Designing a minibinder against glutathione S-transferase

Target, glutathione S-transferase: MITLYTFGPQFGLPDPSPFVMKAQVLLTMSGLPFTTDTRGFRKAPKGKLPYLRDGETVVADSTLIRWHLERAHGIDFDAGYGPAETAIGWAVEKMLEDHLYWAIVHARWVDDANFARGPANFFKAVPAPVRPLVEAIIRRKVRGNLHAHGLGRHDRPTIEALGLRSIAALGDILGDRPHLLGRSPSGADATAYAFVAATLCPVFETPLREAVAGLPNLVAYEARMRERYFAGSAAA

Starting binder: RRRRLRRLVRRVLDLVYAYLSRRAKRLEKDDDDDDDDSQSERQSLYFLLFLLYSFLDSKGFDDFFNNFFDDDDDDRRRR

The two are predicted to dock like this:
Amino acid sequence: MITLYTFGPQFGLPDPSPFVMKAQVLLTMSGLPFTTDTRGFRKAPKGKLPYLRDGETVVADSTLIRWHLERAHGIDFDAGYGPAETAIGWAVEKMLEDHLYWAIVHARWVDDANFARGPANFFKAVPAPVRPLVEAIIRRKVRGNLHAHGLGRHDRPTIEALGLRSIAALGDILGDRPHLLGRSPSGADATAYAFVAATLCPVFETPLREAVAGLPNLVAYEARMRERYFAGSAAA
Amino acid sequence: RRRRLRRLVRRVLDLVYAYLSRRAKRLEKDDDDDDDDSQSERQSLYFLLFLLYSFLDSKGFDDFFNNFFDDDDDDRRRR
């Protein structure tokens, strides 16, 4: 009944997009049966993945997907937590989604070595004579998106420092707790896991990855969440 | 003239998109094998088509074309 539209496994991750991984975790947390489909990109509402189809309802954006599951299926992703705790969860999600995300994009697409390790592989199907042109066009578009956001107006050391600050904040907020807000998982853990996993992606060599790898609580958190929500995945 | 270059670049990208779309459809028809390399190729191709589709709408292409070919000259003109 529910179909989540995704890019599919890549880079040793369940999905190269942390927003898709977030949606996968949310759906698994919900206990609702669902399937994934990688062929929906042509019909993507708002030009975005992930989106979800639930019967005749189509919902794009990972936050709106969460709200749909809550409203249509009665799921309480934050059961057991009060307003102050859930407000912290929301604030952490926005730090990751609206700021750290762009530092990860910069590291993957703008850095030539990391581009070669990961995203360049998407272009293998482009005919060789035009491949450099298509790569240049798309990488310039990515730089334009970064610039429009604002993060891409800084130099690399500043972008990295800002991303490292977000990782440090996440590590400190998690502390010794098993989940972001406490003992039990909450909806914000779908986002926190997705961004820790995306940052730890083994394909890339970045200061962001080194920082997460140097925080034992975040490393253990990634492994714990991966086992809990992706246990059937070969990417384990 | 930039207008002619814009149309030529757009035509090349449309042809690449069409080529990749046909390749994706051929891979879908052959997907009764569960070869991991074939699935990885399809997923990479879908991701690239997604990026190209988002770029090739008229606003996305116009924004790129103006920024790609005009940015270096813009700083000189402001002086």
């Amino acid at each position: 009944m529910i179909t989540l539209y995704t890019f599919g496994p890549q880079f040793g991750l369940p999905d190269p997009s942390p927003f898709v991984m977030k949606a996968q975790v949310l759906l698994t947390m919900s206990g609702l049966p669902f399937t994934t489909d990688t062929r929906g990109f042509r019909k993507a509402p708002k030009g975005k993945l992930p989106y979800l189809r639930d019967g005749e309802t189509v919902v794009a954006d990972s936050t709106l997907i969460r709200w749909h599951l809550e409203r249509a299926h009665g799921i309480d992703f934050d059961a057991g937590y009060g307003p102050a705790e859930t407000a912290i969860g929301w604030a952490v999600e926005k730090m990751l989604e609206d700021h750290l995300y762009w530092a990860i994009v910069h590291a993957r697409w703008v850095d030539d070595a990391n581009f070669a390790r990961g995203p360049a592989n998407f272009f293998k199907a482009v005919p060789a004579p035009v491949r450099p042109l298509v790569e240049a066009i798309i990488r310039r578009k990515v730089r334009g998106n970064l610039h429009a956001h604002g993060l891409g107006r800084h130099d690399r050391p500043t972008i990295e420092a800002l991303g490292l600050r977000s990782i440090a904040a996440l590590g400190d907020i998690l502390g010794d707790r098993p989940h972001l807000l406490g003992r039990s998982p909450s909806g914000a853990d779908a986002t926190a896991y997705a961004f820790v996993a995306a940052t730890l992606c083994p394909v890339f060599e970045t200061p962001l990855r080194e920082a997460v790898a140097g925080l034992p609580n975040l490393v253990a958190y990634e492994a714990r969440m991966r086992e809990r929500y992706f246990a059937g995945s070969a990417a384990a | 003239r930039r207008r002619r270059l814009r149309r030529l670049v757009r035509r090349v990208l449309d042809l690449v998109y069409a080529y990749l779309s046909r390749r994706a459809k051929r891979l879908e028809k052959d997907d009764d094998d569960d070869d991991d390399d074939s699935q990885s190729e399809r997923q990479s191709l879908y991701f690239l088509l997604f990026l190209l589709y988002s770029f090739l709408d008229s606003k996305g292409f116009d924004d790129f074309f103006n920024n790609f070919f005009d940015d270096d000259d813009d700083d000189r003109r402001r002086r």

All structures and binding outcomes described here are computed predictions, not measurements.

1. The binder substitutions Leu20→Phe + Leu51→Pro rank far below the starting design, which remains the baseline. Leu20 in helix 1 lies against target Ala125 and Val126, and Leu51 in helix 2 against target Trp109. The candidate cannot be reliably placed on the target. Proline may disrupt helix 2, or phenylalanine may crowd its site; the pairing leaves this unresolved.

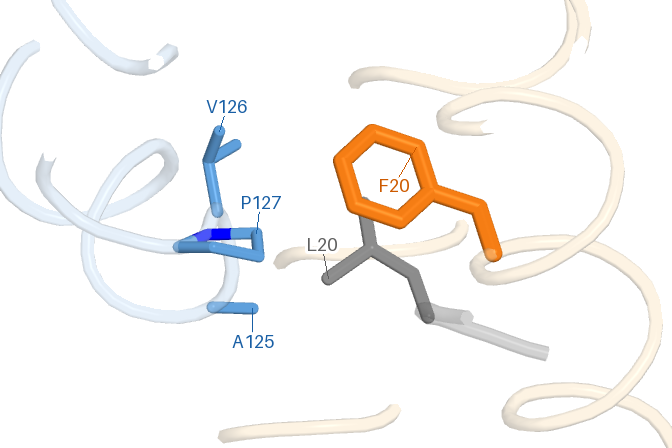
Leu20→Phe, with the old side chain in gray, the new one in orange, and target Ala125, Val126 and Pro127 in blue. Throughout, dashed lines are the polar contacts of just the one model drawn; some don't hold up in repeat predictions, and the text doesn't count them.

2. Arg23→His + Gln43→Val is predicted to be neutral and is not kept. Either residue at position 23 only grazes target Ala125. In helix 2, valine extends glutamine's contact with target Gly8 to Pro9 and Gln10, and binder Ser40 gains a hydrogen bond to that Gln10. Extra contacts need not raise a design's rank.

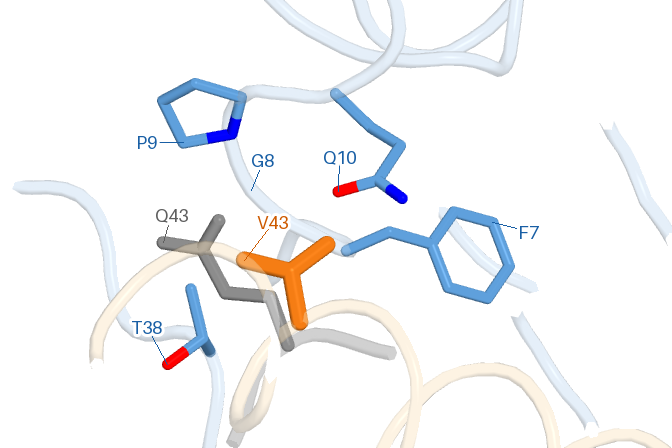
Gln43→Val beside target Gly8, Pro9 and Gln10.

3. With Arg23→Ile + Ser44→His, predicted binding is essentially unchanged, and the baseline stays. Position 23 still just brushes target Ala125. Like serine, His44 in helix 2 hydrogen-bonds to target Gln10 and touches Phe122. It also bonds to the backbone of target Asn121, without evident benefit.

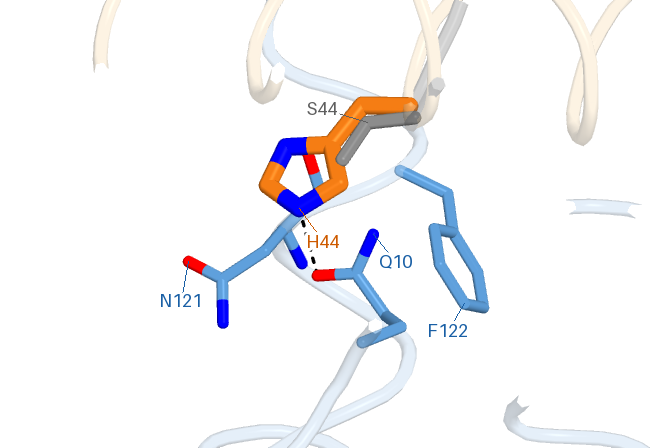
Ser44→His with target Gln10, Asn121 and Phe122.

4. The calculation strongly disfavors Leu20→Glu + Phe47→His, and the pair is dropped. Phe47 in helix 2 normally sits among target Phe7, Trp109 and Phe122, but this candidate yields no dependable bound arrangement. A charge beside target Ala125 and Val126, or a polar ring in that aromatic cluster, could each be responsible.

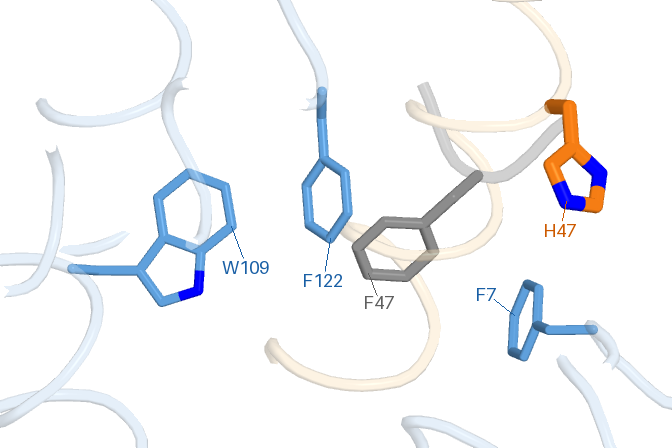
Phe47→His among target Phe7, Trp109 and Phe122.

5. Val16→Thr + Leu20→Val ranks about level with the baseline and is set aside. In helix 1, position 16 shifts from target Val134 to Val126, while the shorter Val20 retains only Ala125. Binder Phe47 loses target Trp109, but binder Leu13, Leu45 and Phe55 gain nonpolar contacts, which may compensate.

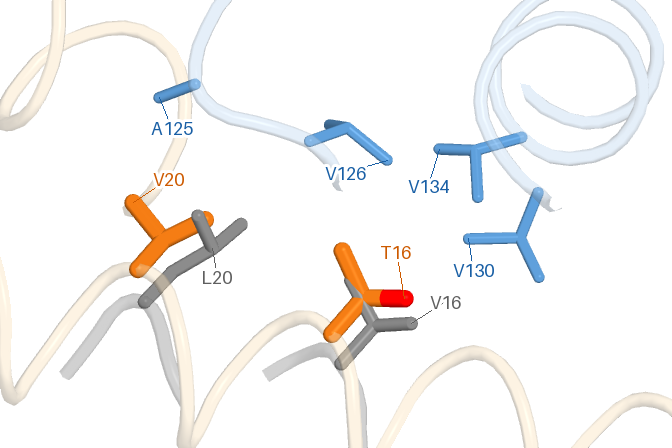
Val16→Thr + Leu20→Val near target Ala125, Val126 and Val134.

6. Arg79→Gln leaves predicted binding about the same, so the baseline holds. Neither side chain makes a lasting target contact from the binder's terminal loop, which probably explains why losing the charge matters so little.

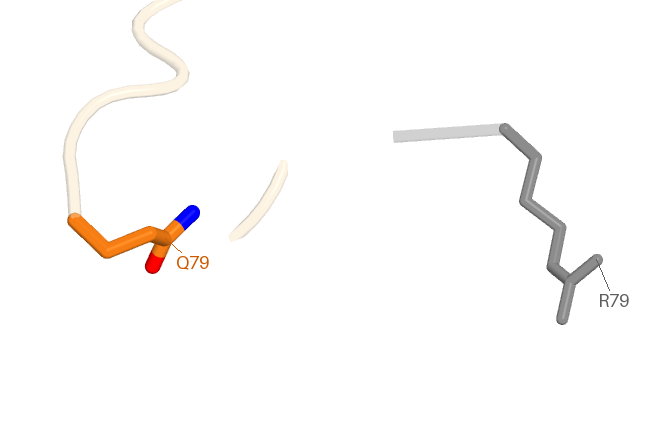
Arg79→Gln, with the old binder overlaid on the new pose and no target residue near enough to draw.

7. Ser44→Met is neutral in the calculation and is not adopted. Methionine gives up the hydrogen bond to target Gln10 and instead rests against Gln10, Asn121 and Phe122, while binder Phe55 gains target Ile138. The bond appears dispensable, at least when packing replaces it.

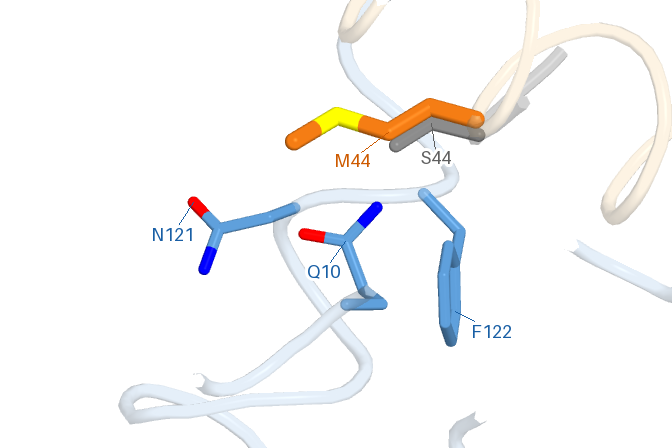
Ser44→Met beside target Gln10, Asn121 and Phe122.

8. For Tyr46→Arg, the modelled interaction is about as strong as before, and tyrosine stays. From helix 2, its ring lies against target Thr38, Arg39 and Phe41. Arginine still contacts Thr38 and Phe41 and adds a hydrogen bond to Thr38, but repulsion from target Arg39 may offset that gain.

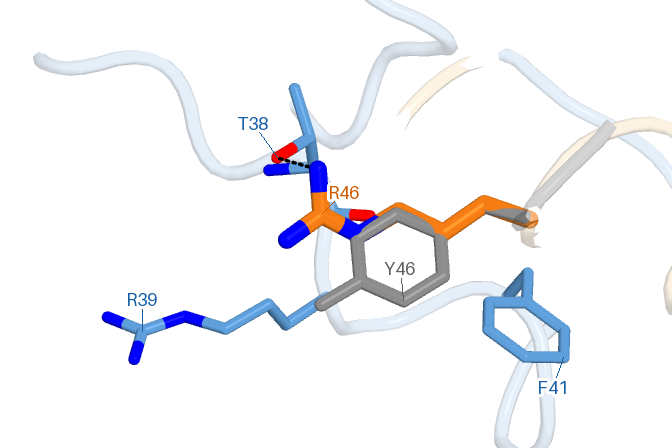
Tyr46→Arg with target Thr38, Arg39 and Phe41.

9. Leu49→Ser + Leu51→Asp sharply reduces predicted binding and is discarded. These helix 2 leucines cover target Phe41 and Trp109, respectively, and without them no trustworthy complex emerges. Both replacements remove hydrophobic surface, and burying aspartate's charge would probably be costly, though neither is tested alone.

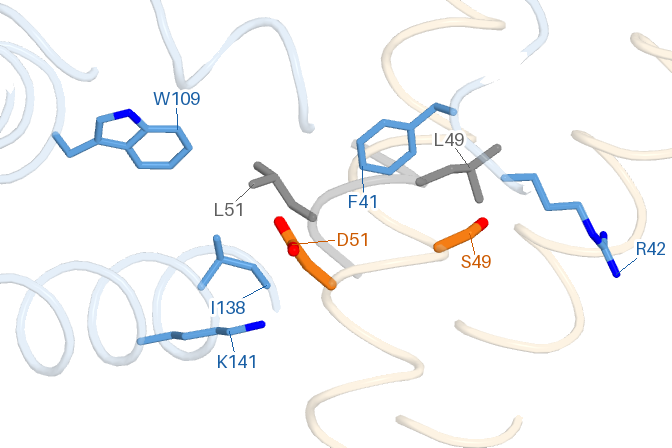
Leu49→Ser + Leu51→Asp near target Phe41, Trp109, Ile138 and Lys141.

10. Gln43→Arg + Phe47→Met is predicted to be beneficial and becomes the baseline. Arg43 keeps the contact with target Gly8, adds Pro9 and hydrogen-bonds to the Pro9 backbone. Met47 retains target Phe7 and Phe122 but not Trp109. Arginine's reach may secure the target loop, and flexible methionine may fit the aromatic cluster more easily; the credit cannot be divided.

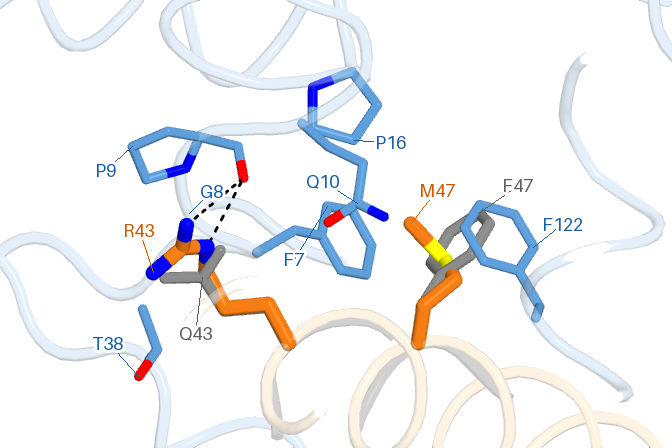
Gln43→Arg + Phe47→Met with target Phe7, Gly8, Pro9 and Phe122.

11. Asp36→Glu + Phe50→Met ranks alongside this baseline and is not carried forward. Position 36 has no persistent target contact either way. Further along helix 2, Met50 keeps target Phe7, Phe41 and Lys48 but loses Gly47, suggesting that another hydrophobic side chain can serve. Elsewhere, gains and losses may cancel: binder Glu28 forms a salt bridge with target Arg42, for example, while binder Ser44 loses its hydrogen bond.

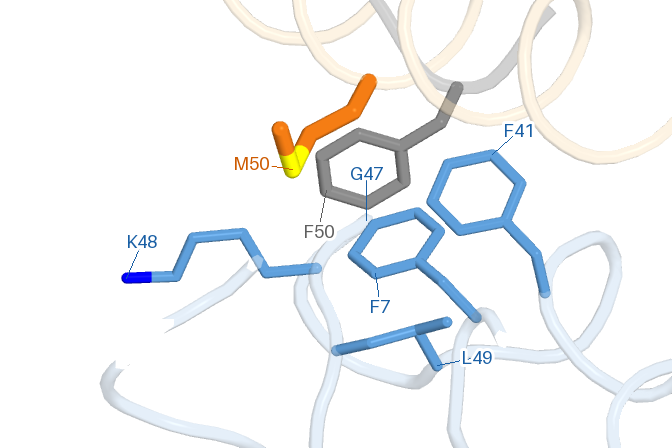
Phe50→Met among target Phe7, Phe41, Gly47 and Lys48.

12. With Ser44→Asn + Tyr53→Gln, predicted binding is improved, and both join the baseline. Asn44 repeats serine's contacts with target Gln10 and Phe122. Tyr53 in helix 2 hardly reaches target Arg42, whereas glutamine lies against it and hydrogen-bonds to the target backbone at Phe41 and Arg42. Those bonds are a plausible explanation, although the asparagine may also contribute.

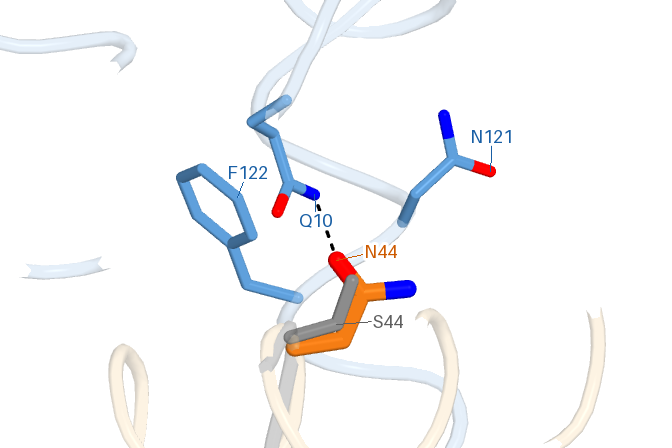
Ser44→Asn beside target Gln10, Asn121 and Phe122.

13. Tyr46→Arg + Phe68→Leu is predicted to be neutral, leaving the baseline in place. Arg46 trades tyrosine's contact with target Arg39 for hydrogen bonds to the side chain and backbone of Thr38. In helix 3, Leu68 touches target Arg140 as phenylalanine does. Binder Tyr17 also gains a hydrogen bond to target Arg42, yet the added bonds bring no clear advantage.

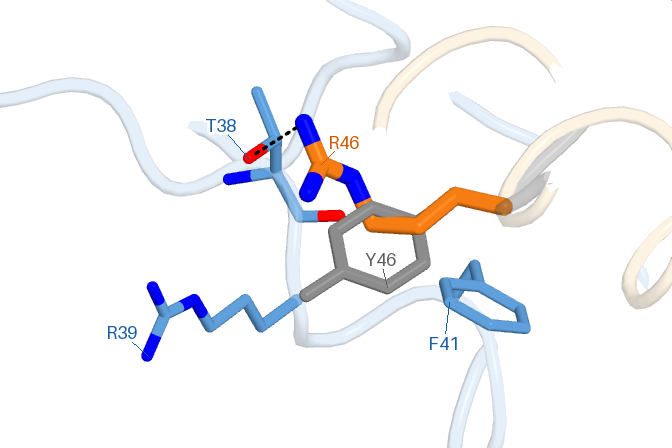
Tyr46→Arg next to target Thr38, Arg39 and Phe41.

14. After Leu48→His + Phe64→Gln, the modelled interaction gets weaker, and neither is kept. His48 in helix 2 preserves leucine's contacts with target Phe122 and Phe123, adding Val126 and a hydrogen bond to the Phe122 backbone. In helix 3, position 64 exchanges target Ile137 and Arg140 for Lys141. Both substitutions replace hydrophobic packing with polar groups, which may cost more than one new bond repays.

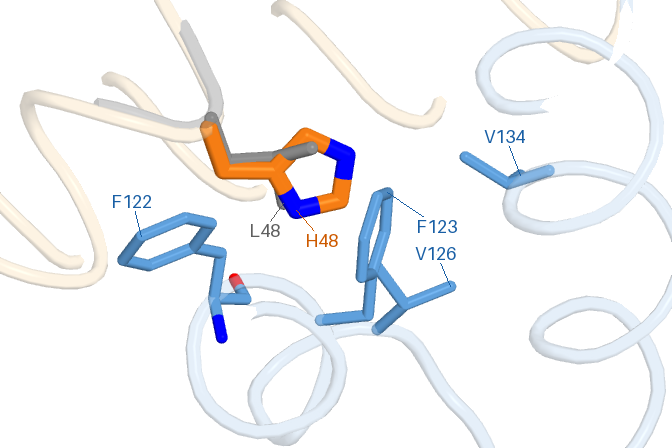
Leu48→His among target Phe122, Phe123 and Val126.

15. Leu13→Met ranks higher and enters the baseline. From helix 1, leucine contacts only target Ile137, while methionine spans Val134, Ile137 and Ile138; binder Phe55 also gains that Ile138. Here the gain belongs to a single substitution, probably because the longer, flexible side chain covers more of the target helix's hydrophobic face.

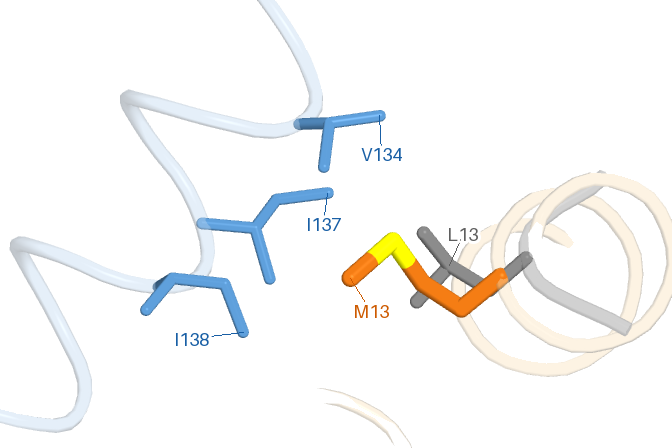
Leu13→Met against target Val134, Ile137 and Ile138.

16. Phe50→Tyr + Leu51→Gly is predicted to be strongly deleterious and is rejected. Tyr50 keeps target Phe41, Gly47 and Lys48 but loses Phe7. Gly51 gives up target Trp109 and Ile138, and binder Met13 and Arg43 each lose a packing contact. Glycine probably leaves a cavity and loosens the helix, though tyrosine's hydroxyl may share the blame.

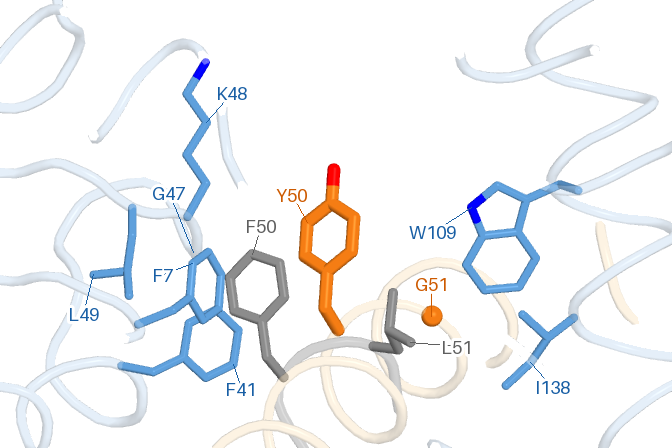
Phe50→Tyr + Leu51→Gly with target Phe7, Phe41, Trp109 and Ile138.

The best design is candidate 15, which carries Leu13→Met + Gln43→Arg + Ser44→Asn + Phe47→Met + Tyr53→Gln. It ranks far above the start, and its interface is predicted with confidence.

Final binder: RRRRLRRLVRRVMDLVYAYLSRRAKRLEKDDDDDDDDSQSERRNLYMLLFLLQSFLDSKGFDDFFNNFFDDDDDDRRRR

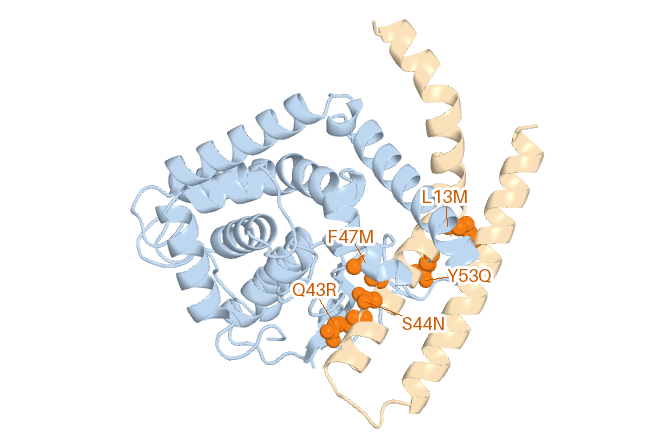
The final complex, with the target pale blue, the binder pale orange and side chains that differ from the start as orange spheres.

Against this target, the predictions favor a hydrophobic center on binder helix 2. Met47 and Phe50 meet the target's Phe7, Phe41 and Phe122 between them, Leu48 meets target Phe122 and Phe123, Leu49 meets target Phe41, and Leu51 meets target Trp109 and Ile138. Binder Met13, Phe55 and Phe64 extend this surface around target Ile137, with long, flexible methionine preferred over leucine at position 13.

Around that center, the favored designs have polar side chains that reach the backbone of target loops: Arg43 to target Pro9, and Gln53 to target Phe41, although each arrives with a second substitution. Binder position 44 accepts varied chemistry, position 46 takes tyrosine or arginine, and the changes tried at 23, 36 and 79 appear to matter little.

The predictions argue against polar, charged or helix-breaking residues in the hydrophobic center. Every candidate that replaces Leu51 ranks far lower, and those with histidine at 47 or 48 also fall. All of these are paired substitutions, so the evidence for preserving the nonpolar surface as a whole is firmer than for any one residue.